# Mutations at the interface of a nanobody and a Planococcus DUF5655 protein

A valine at the end of a helix marked the site examined on this target, a DUF5655 domain-containing protein from Planococcus. It lay in a hydrophobic patch formed by two helices and a loop, bordered by charged residues. The binder was a 113-residue nanobody (VHH), numbered sequentially rather than by an antibody scheme.

Target sequence: MEKNEREFFVAMPAVIPIYERLTDSISAVVPQVRLEVRKSQISFIGKRVFAAAWLPPRKIKGRPEHYLIVTLWLGHPLQSPRIAEAAPINPGRWANHVILANESEVDDELLGWIAEALKFSQH

Starting nanobody: QVQLQESGGGLVQPGGSLRLSCAASGTITSFYAQGWYRQAPGKERELVASILKNGITVYAESVEGRFTISRDNVKNTLYLQMNSLKPEDTAMYYCRDNPTKSWGQGTQVTVSS

Folding the sequences together gives this model.
């Protein structure tokens, strides 16, 4: 991890292993992926941003004590119990939020959704 | 432990085709993604194609439409079909198993101009 990535996780260092597995997995799927560390999120960029990782800004009842949020932009809401929220952004563009509470949740299903988000971003 | 062996490289004329194979041996537990990488002299190793467990494929822009990645899960073998080869495709080609972070020794592809 770069210095700015380490600084991003100061508020919740417990999710760093989840984030490292996520970035390693994305780099193994997406050629020439770039990271951009922003104040409130880390963006994953091919030609355009296709996903982002971020920390919950506040504790939410019923959610894990420590977790990473992954946002996937798609042309539709994902139909899965793993989707914590699917919000319309624009006509035909949805932000799908996935909660990751452990490393094993970086799995084939999540990576499949990430690949779909990549292809959507290229449209 | 997974051992990887690439084969199928060689010398080919521009516009030609090659099919690379990557045989995996040893204990394979689970693959969420497998990929082909290449390294040309003086350049960093780069991912050119990946295939997910569910069969979704992703390609580098420089090879999309010309290369096809595929996998035979019964034989534990990963393939790269390379068509319409160009001199800039000249590189050592490596397969990688991402769960174990294992590399093969590579197979040389040379596209003569």
């Amino acid at each position: 991890m770069e210095k700015n990535e380490r600084e991003f996780f100061v508020a919740m260092p417990a999710v760093i292993p989840i984030y490292e597995r996520l970035t390693d997995s994305i780099s193994a799927v997406v050629p020439q992926v770039r990271l951009e560390v922003r104040k409130s999120q880390i963006s994953f960029i091919g030609k355009r941003v296709f996903a982002a990782a971020w920390l919950p800004p506040r504790k939410i009842k019923g959610r894990p004590e420590h977790y990473l949020i992954v946002t996937l932009w798609l042309g539709h809401p994902l139909q899965s119990p793993r989707i914590a929220e699917a919000a319309p952004i624009n006509p035909g563009r949805w932000a799908n939020h996935v909660i990751l509470a452990n490393e094993s949740e970086v799995d084939d299903e999540l990576l499949g959704w990430i690949a779909e988000a990549l292809k959507f971003s290229q449209h | 432990q997974v051992q990887l062996q690439e084969s199928g490289g060689g010398l080919v004329q521009p516009g030609g085709s090659l099919r690379l194979s990557c045989a995996a041996s040893g204990t394979i537990t689970s693959f969420y993604a497998q990929g082909w990488y290449r390294q040309a002299p003086g350049k960093e190793r780069e991912l050119v194609a990946s295939i997910l467990k569910n069969g979704i494929t992703v390609y580098a822009e420089s090879v999309e439409g010309r290369f096809t990645i595929s996998r035979d899960n019964v034989k534990n073998t990963l393939y790269l079909q390379m068509n319409s080869l160009k001199p800039e495709d000249t590189a050592m080609y490596y397969c990688r198993d991402n769960p174990t972070k294992s590399w093969g020794q590579g197979t040389q592809v040379t596209v003569s101009s």

All structures and effects on binding described here came from computational prediction, not from laboratory measurement.

In the starting model, the target's Val29 lay against Leu47, Ser50 and Leu52 of the binder, with Ser50 also hydrogen bonded to its backbone. The binder's Tyr32 and Leu52 covered target Leu111, while Leu47, Val58 and Ala60 met target Pro31. Salt bridges joined binder Lys53, Glu61 and Lys101 to target Asp108, Lys47 and Asp24, respectively.

Each round was compared with the parent, the best design up to that point. All mutations were in the binder.

## CDR1 and the neighbouring CDR2 turn

In round 1, Lys53Arg was computed to leave binding about the same. The CDR2 lysine had formed a salt bridge with the target's Asp108. Arginine kept the positive charge and still rested against Asp108, although the bridge was absent from this model. The parent was retained.

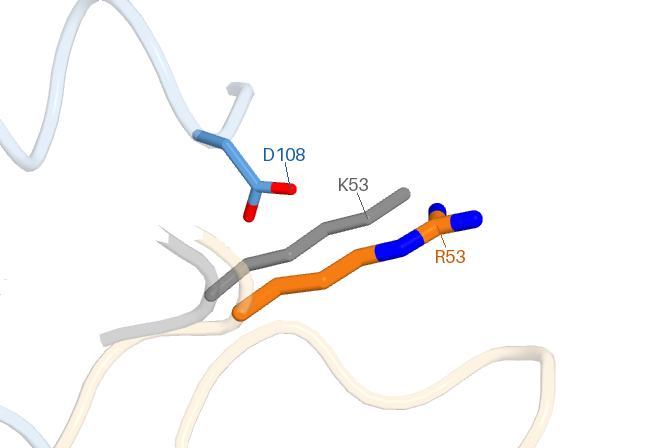
Lys53Arg beside target Asp108, with the old side chain in gray, the new one in orange and target residues in blue. Each close-up shows one of several predicted models, with close polar atoms joined by dashes; the text goes by what most predictions agree on, which may be fewer bonds.

The prediction for Ala33Val in round 2 was, in a word, better. This CDR1 alanine had only grazed the target's Val29, whereas valine packed against both Ala28 and Val29. Its additional methyl groups probably filled spare room over the nonpolar end of the helix. Ala33Val was carried forward in the new parent.

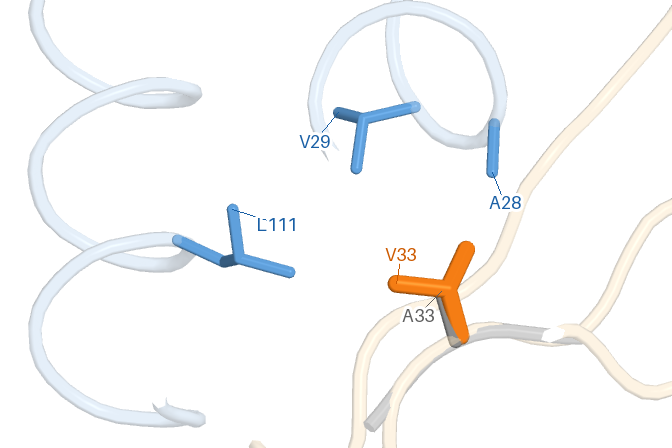
Ala33Val with target Ala28, Val29 and Leu111.

With Tyr32Gln+Lys53Arg in place in round 3, the modelled binder plausibly bound as well as the parent. In that parent, Tyr32 of CDR1 merely brushed the target's Asp108. Glutamine lay against target Leu111 instead, and Arg53 preserved the salt bridge to Asp108. The aromatic ring appeared dispensable, but neither mutation was kept.

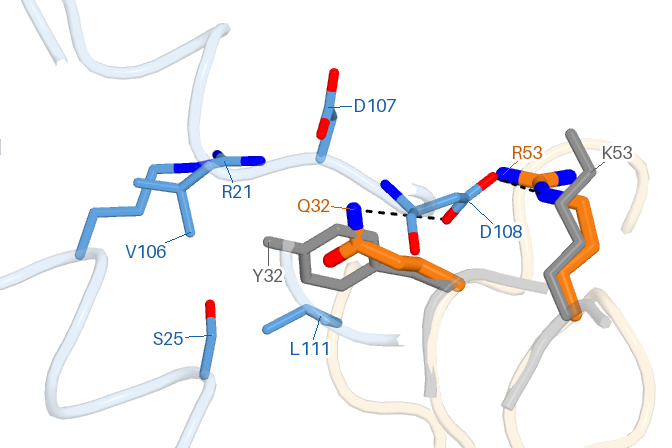
Tyr32Gln+Lys53Arg near target Asp107, Asp108 and Leu111.

Once Lys53Arg was made alone on the Val33 parent in round 4, the binder was expected to grip about as tightly as before. Arginine reproduced both the packing and the salt bridge that lysine made with the target's Asp108. The two basic residues seemed interchangeable, and lysine stayed.

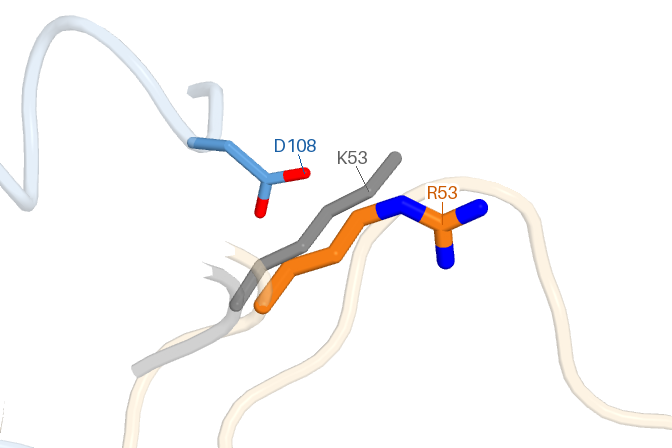
Lys53Arg next to target Asp108.

Round 5, Tyr32Arg, gave no appreciable change in predicted binding. Arginine replaced a glancing contact with the target's Asp108 by closer packing and a salt bridge. An exposed ion pair often gains little over separate interactions with water, which may explain why the parent was not displaced.

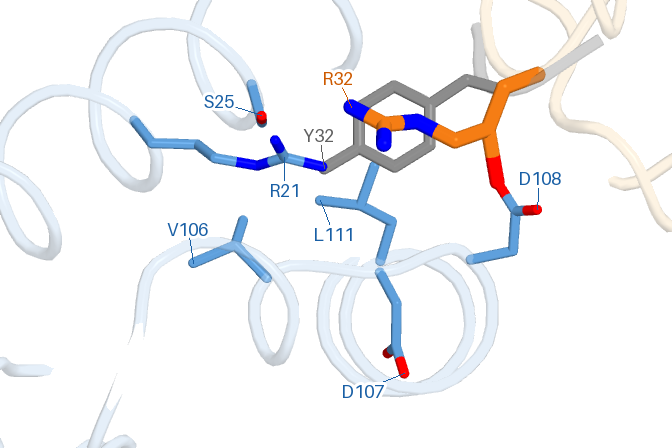
Tyr32Arg near target Asp107, Asp108 and Leu111.

## CDR1 and CDR3 over the Ala28 helix

As for Val33Trp+Asn98Ile in round 6, predicted binding suffered greatly. Where Val33 had covered the target's Ala28 and Val29, tryptophan reached Ser25, Val29 and Leu111 and left Ala28. In CDR3, Ile98 lay on target Ala28 as asparagine had. The bulky indole may have fitted poorly in a space suited to valine, but this round could not separate the mutations. Both were discarded.

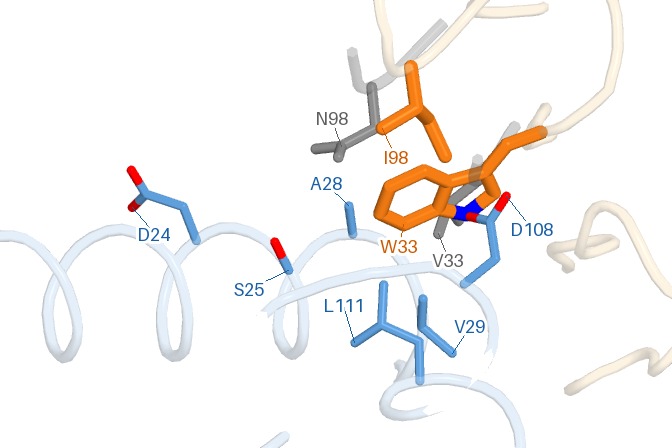
Val33Trp+Asn98Ile with target Ser25, Ala28, Val29 and Leu111.

## CDR2 and the surface between the helices

Binding computed for Leu52Phe+Ile56Val in round 7 was essentially unaltered. Phenylalanine kept the leucine's contacts with target Val29 and Leu111 and extended to Val30, Gly112 and Ala115. Val56 settled against target Ala115, Glu116 and Lys119, which isoleucine had only skimmed.

The binder also shifted on the target. Val33 gained packing and a backbone hydrogen bond with target Asp108, and the binder's Tyr37 bonded to the backbone of target Ala28. However, Val33 and Leu47 lost their packing on Ala28, and Ser50 its packing on Val29. These gains and losses may have cancelled, and the parent stood.

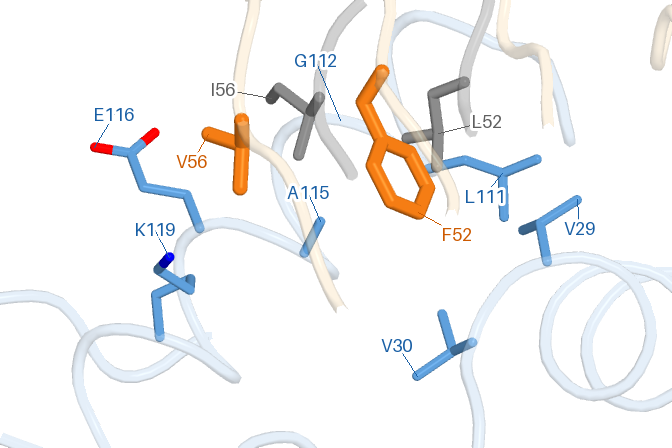
Leu52Phe+Ile56Val with target Val29, Val30, Leu111, Gly112, Ala115, Glu116 and Lys119.

Thr57Ile, in round 8, could be summed up as worse in the prediction. Both residues hydrogen bonded to the target's Lys119 through the binder's backbone, so the contacts did not explain the loss. Threonine was retained.

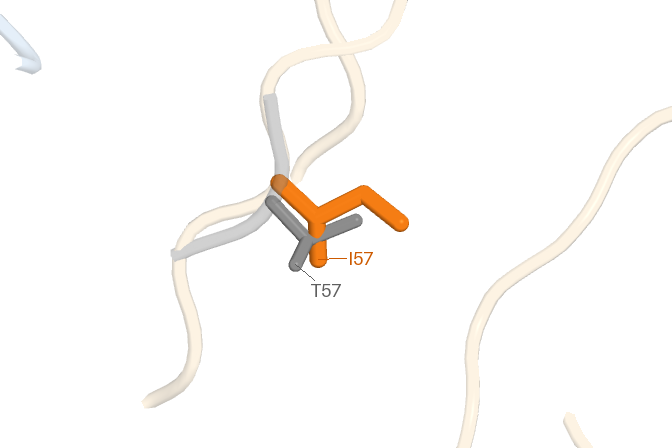
Thr57Ile, with no target residue close enough to be drawn.

Carrying Ser50Asp+Ile56Met in round 9, the binder was predicted to bind far worse. Ser50 had fitted against the target's Val29 and bonded to its backbone, while Ile56 lay loosely along the helix from target Gly112 to Lys119. The variant could not be placed reliably on the target. A larger, charged group beside Val29 was a plausible cause, although methionine may also have contributed. Neither mutation was kept.

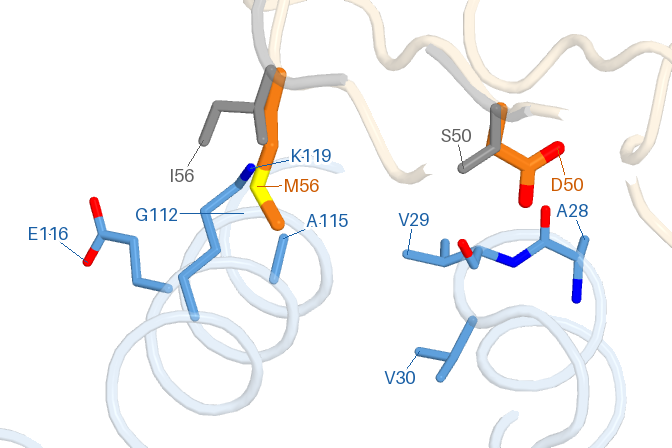
Ser50Asp+Ile56Met laid onto the parent's pose, with target Ala28, Val29, Val30, Gly112, Ala115 and Lys119.

## Positions around Asp108 and Val29

After Tyr32Leu+Lys53Arg in round 10, the expected grip on the target matched the parent's. Leucine packed against target Asp107 and Leu111, in place of the tyrosine's light touch on Asp108. Arg53 held the salt bridge to Asp108 but no longer packed against it. Although leucine was a reasonable chemical match for Leu111, the pair offered no net advantage and was set aside.

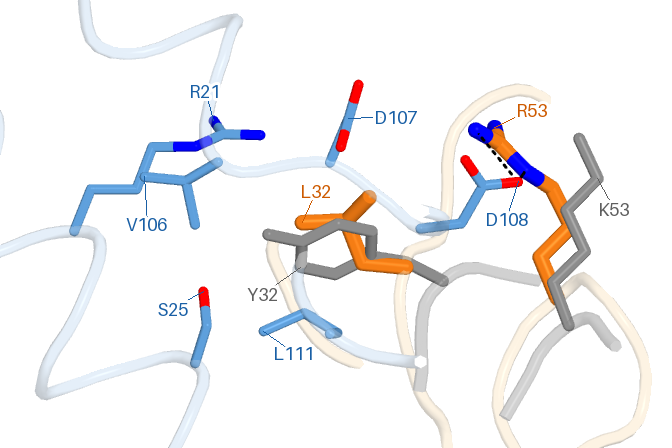
Tyr32Leu+Lys53Arg near target Asp107, Asp108 and Leu111.

Round 11, Ser50Val, produced a much poorer predicted binder, with no dependable binding mode. Valine lacked the hydroxyl with which serine could bond to the backbone of the target's Val29, and it added a branch in close quarters. Hydrophobicity evidently did not compensate, even beside a nonpolar target residue. The mutation was rejected.

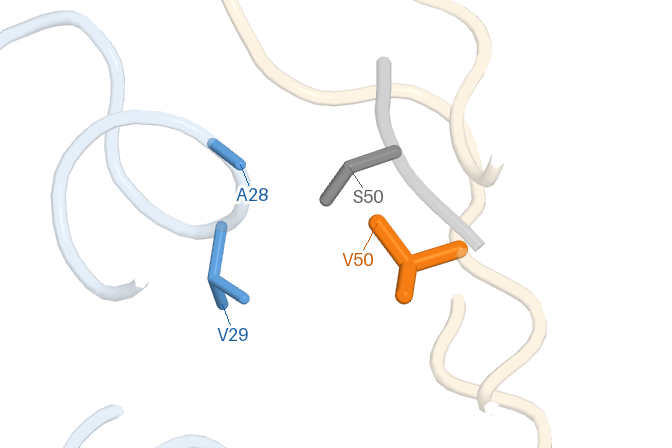
Ser50Val beside target Ala28 and Val29.

In the case of Ser50Tyr in round 12, modelled binding fell sharply, and the arrangement of the complex was again uncertain. Tyrosine offered a hydroxyl, but at the far end of a large ring, presumably unable to reproduce the serine's short link to target Val29. Serine remained.

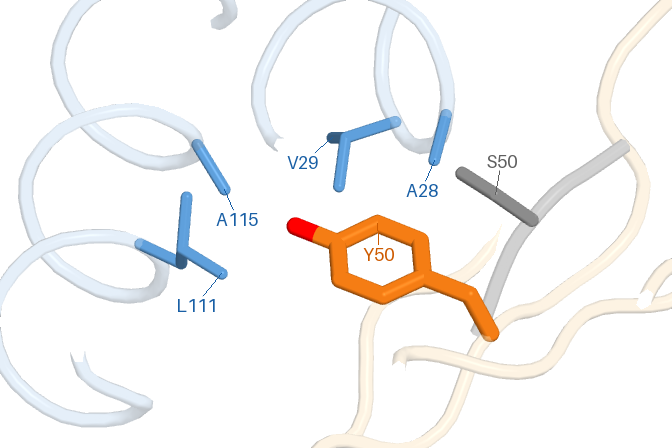
Ser50Tyr with target Ala28, Val29, Leu111 and Ala115.

Computation for Leu52Glu in round 13 indicated far weaker binding. Leucine had spanned the target's Val29 and Leu111, and no credible complex emerged with glutamate. A carboxylate there would probably lose its water against nonpolar side chains while sitting near the like charge of target Asp108. The parent was unchanged.

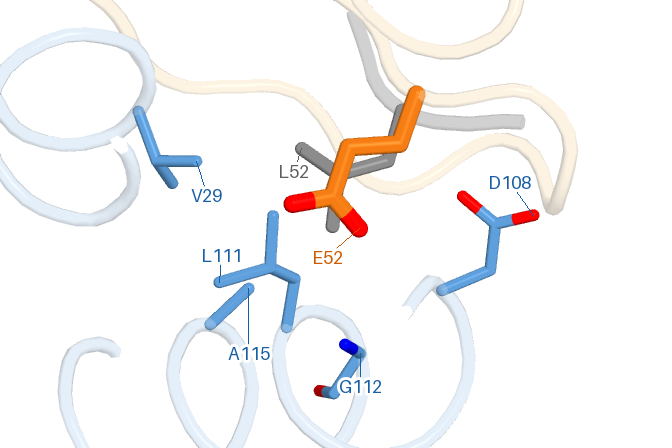
Leu52Glu laid onto the parent's pose, with target Val29, Asp108, Leu111, Gly112 and Ala115.

## Contacts across the CDRs

For Tyr32Arg+Asn98Gln in round 14, the computed verdict was neutral. Arg32 only grazed the target's Asp108, as tyrosine had, and the salt bridge of round 5 did not recur. Gln98 rested on target Ala28 just as the shorter asparagine did. With the contacts and the amide chemistry conserved, little seemed to change, and the pair was not adopted.

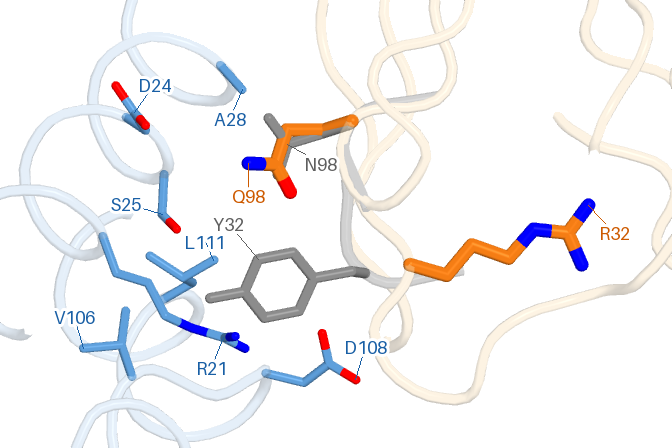
Tyr32Arg+Asn98Gln with target Asp24, Ala28, Asp108 and Leu111.

With Lys53Leu+Thr57Pro in round 15, the predictions pointed to a far worse binder, whose position on the target was unresolved. Leucine removed the charge that had paired with target Asp108. Proline, which lacks an amide hydrogen and restricts the chain, may have disturbed the CDR2 backbone that bonded to target Lys119. Either could have been responsible, and both were dropped.

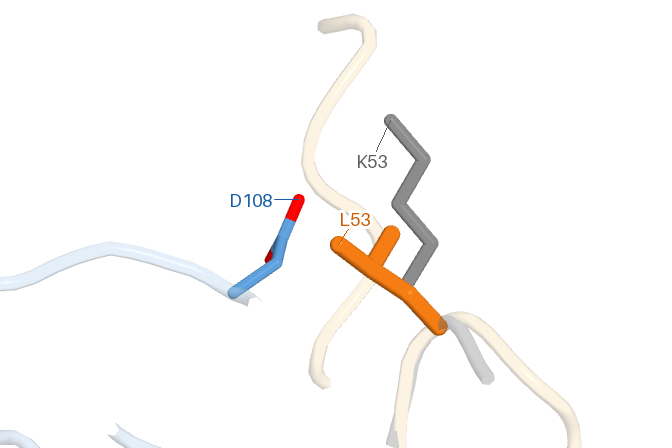
Lys53Leu from this variant, laid onto the parent's pose beside target Asp108.

When Val33Trp was made alone in round 16, the binder was expected to hold the target far more loosely. The valine's fit against target Ala28 and Val29 gave way to no well-defined complex. Tryptophan was thus sufficient for a loss like that of round 6, leaving the effect of Asn98Ile unknown. Position 33 appeared to have room for more than alanine but not for an indole, and valine stayed.

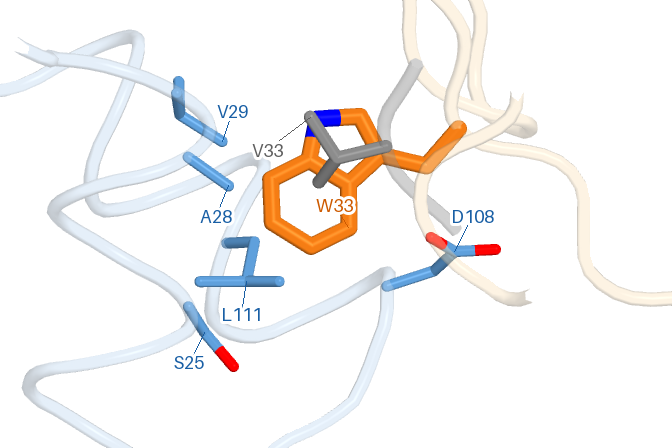
Val33Trp with target Ser25, Ala28, Val29, Asp108 and Leu111.

Round 17, Tyr32Trp+Ser50Trp, yielded a much weaker binder in the prediction. The parent's marginal contact from Tyr32 to target Asp108 and its hydrogen bond from Ser50 to target Val29 could not be traced, because the variant had no trustworthy placement. Earlier results made crowding at position 50 the likelier cause, though neither tryptophan was tested alone. Both were rejected.

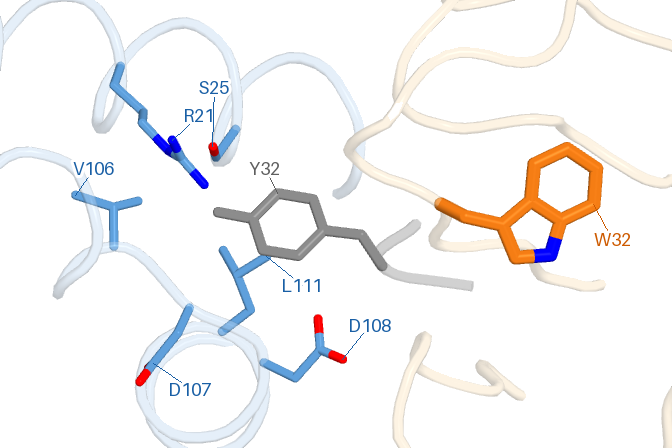
Tyr32Trp from this variant, near target Asp107, Asp108 and Leu111.

With regard to Tyr32Leu+Leu52Ile in round 18, predicted binding improved. Leu32 packed against the target's Asp107, Asp108 and Leu111, where tyrosine had scarcely reached Asp108. Ile52 kept the contacts with target Val29 and Leu111 and added Asp108. Elsewhere, the binder's Asn54 came to rest on Asp108 and hydrogen bonded to its backbone, and Val58 closed onto target Val29.

The two aliphatic side chains may have let CDR1 and CDR2 seat more closely around Leu111. Leu32 had brought no gain alongside Arg53 in round 10, but Ile52 was never tested alone, so the credit belonged to the pair. This variant became the parent.

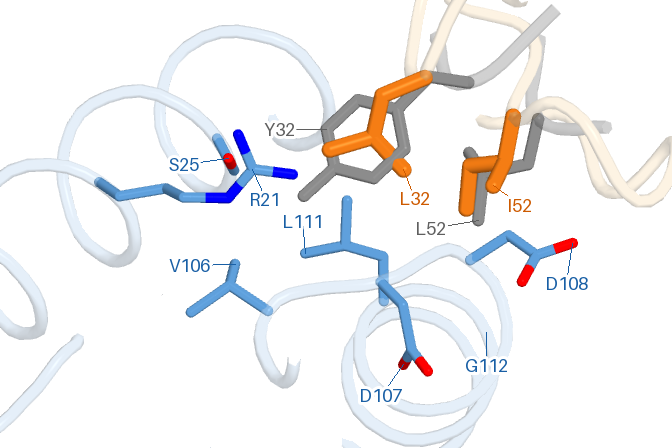
Tyr32Leu+Leu52Ile with target Asp107, Asp108, Leu111 and Gly112.

## The resulting interface

The best design overall was Tyr32Leu+Ala33Val+Leu52Ile. It was predicted to bind far better than the starting nanobody, and its interface was modelled with confidence.

Final nanobody: QVQLQESGGGLVQPGGSLRLSCAASGTITSFLVQGWYRQAPGKERELVASIIKNGITVYAESVEGRFTISRDNVKNTLYLQMNSLKPEDTAMYYCRDNPTKSWGQGTQVTVSS

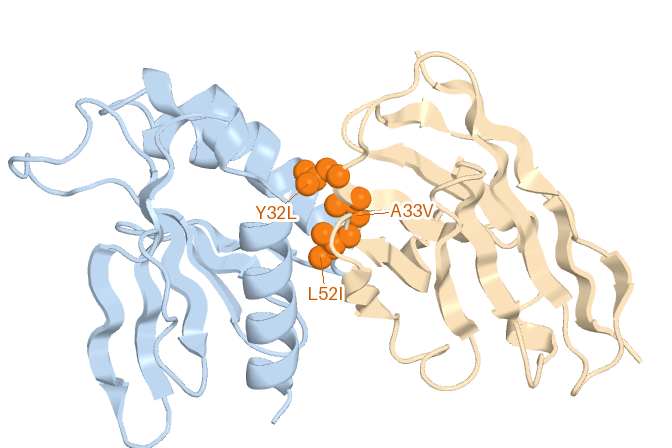
The whole final complex, with the target in pale blue, the binder in pale orange and the side chains that differ from the start as orange spheres.

## What the predictions favored at this site

The predictions favored compact nonpolar side chains around the target's Ala28, Val29 and Leu111. Valine suited binder position 33, and leucine at 32 with isoleucine at 52 suited the surface around Leu111 and Asp108. The binder's Leu47 and Val58 completed the cover over Val29. Position 50 called for a small polar residue able to bond to the Val29 backbone, and only serine served among those tried.

Around this core, the final model placed binder Asn54 at the backbone of target Asp108, Ile56 on Gly112, Ala60 on Pro31 and Asn98 on Ala28. Salt bridges persisted from binder Glu61 to target Lys47 and from binder Lys101 to target Asp24. The rim allowed some latitude, accepting several chemistries at position 32, either lysine or arginine at 53, and either amide side chain at 98, but an added salt bridge brought no predicted gain.

The predictions argued against anything larger than serine at position 50, tryptophan at 33, a negative charge at 52, and isoleucine at 57, whether or not a backbone bond survived. Leucine at 53 combined with proline at 57 was also disfavored. Overall, they favored small refinements of hydrophobic shape that preserved the serine's hydrogen bond to Val29.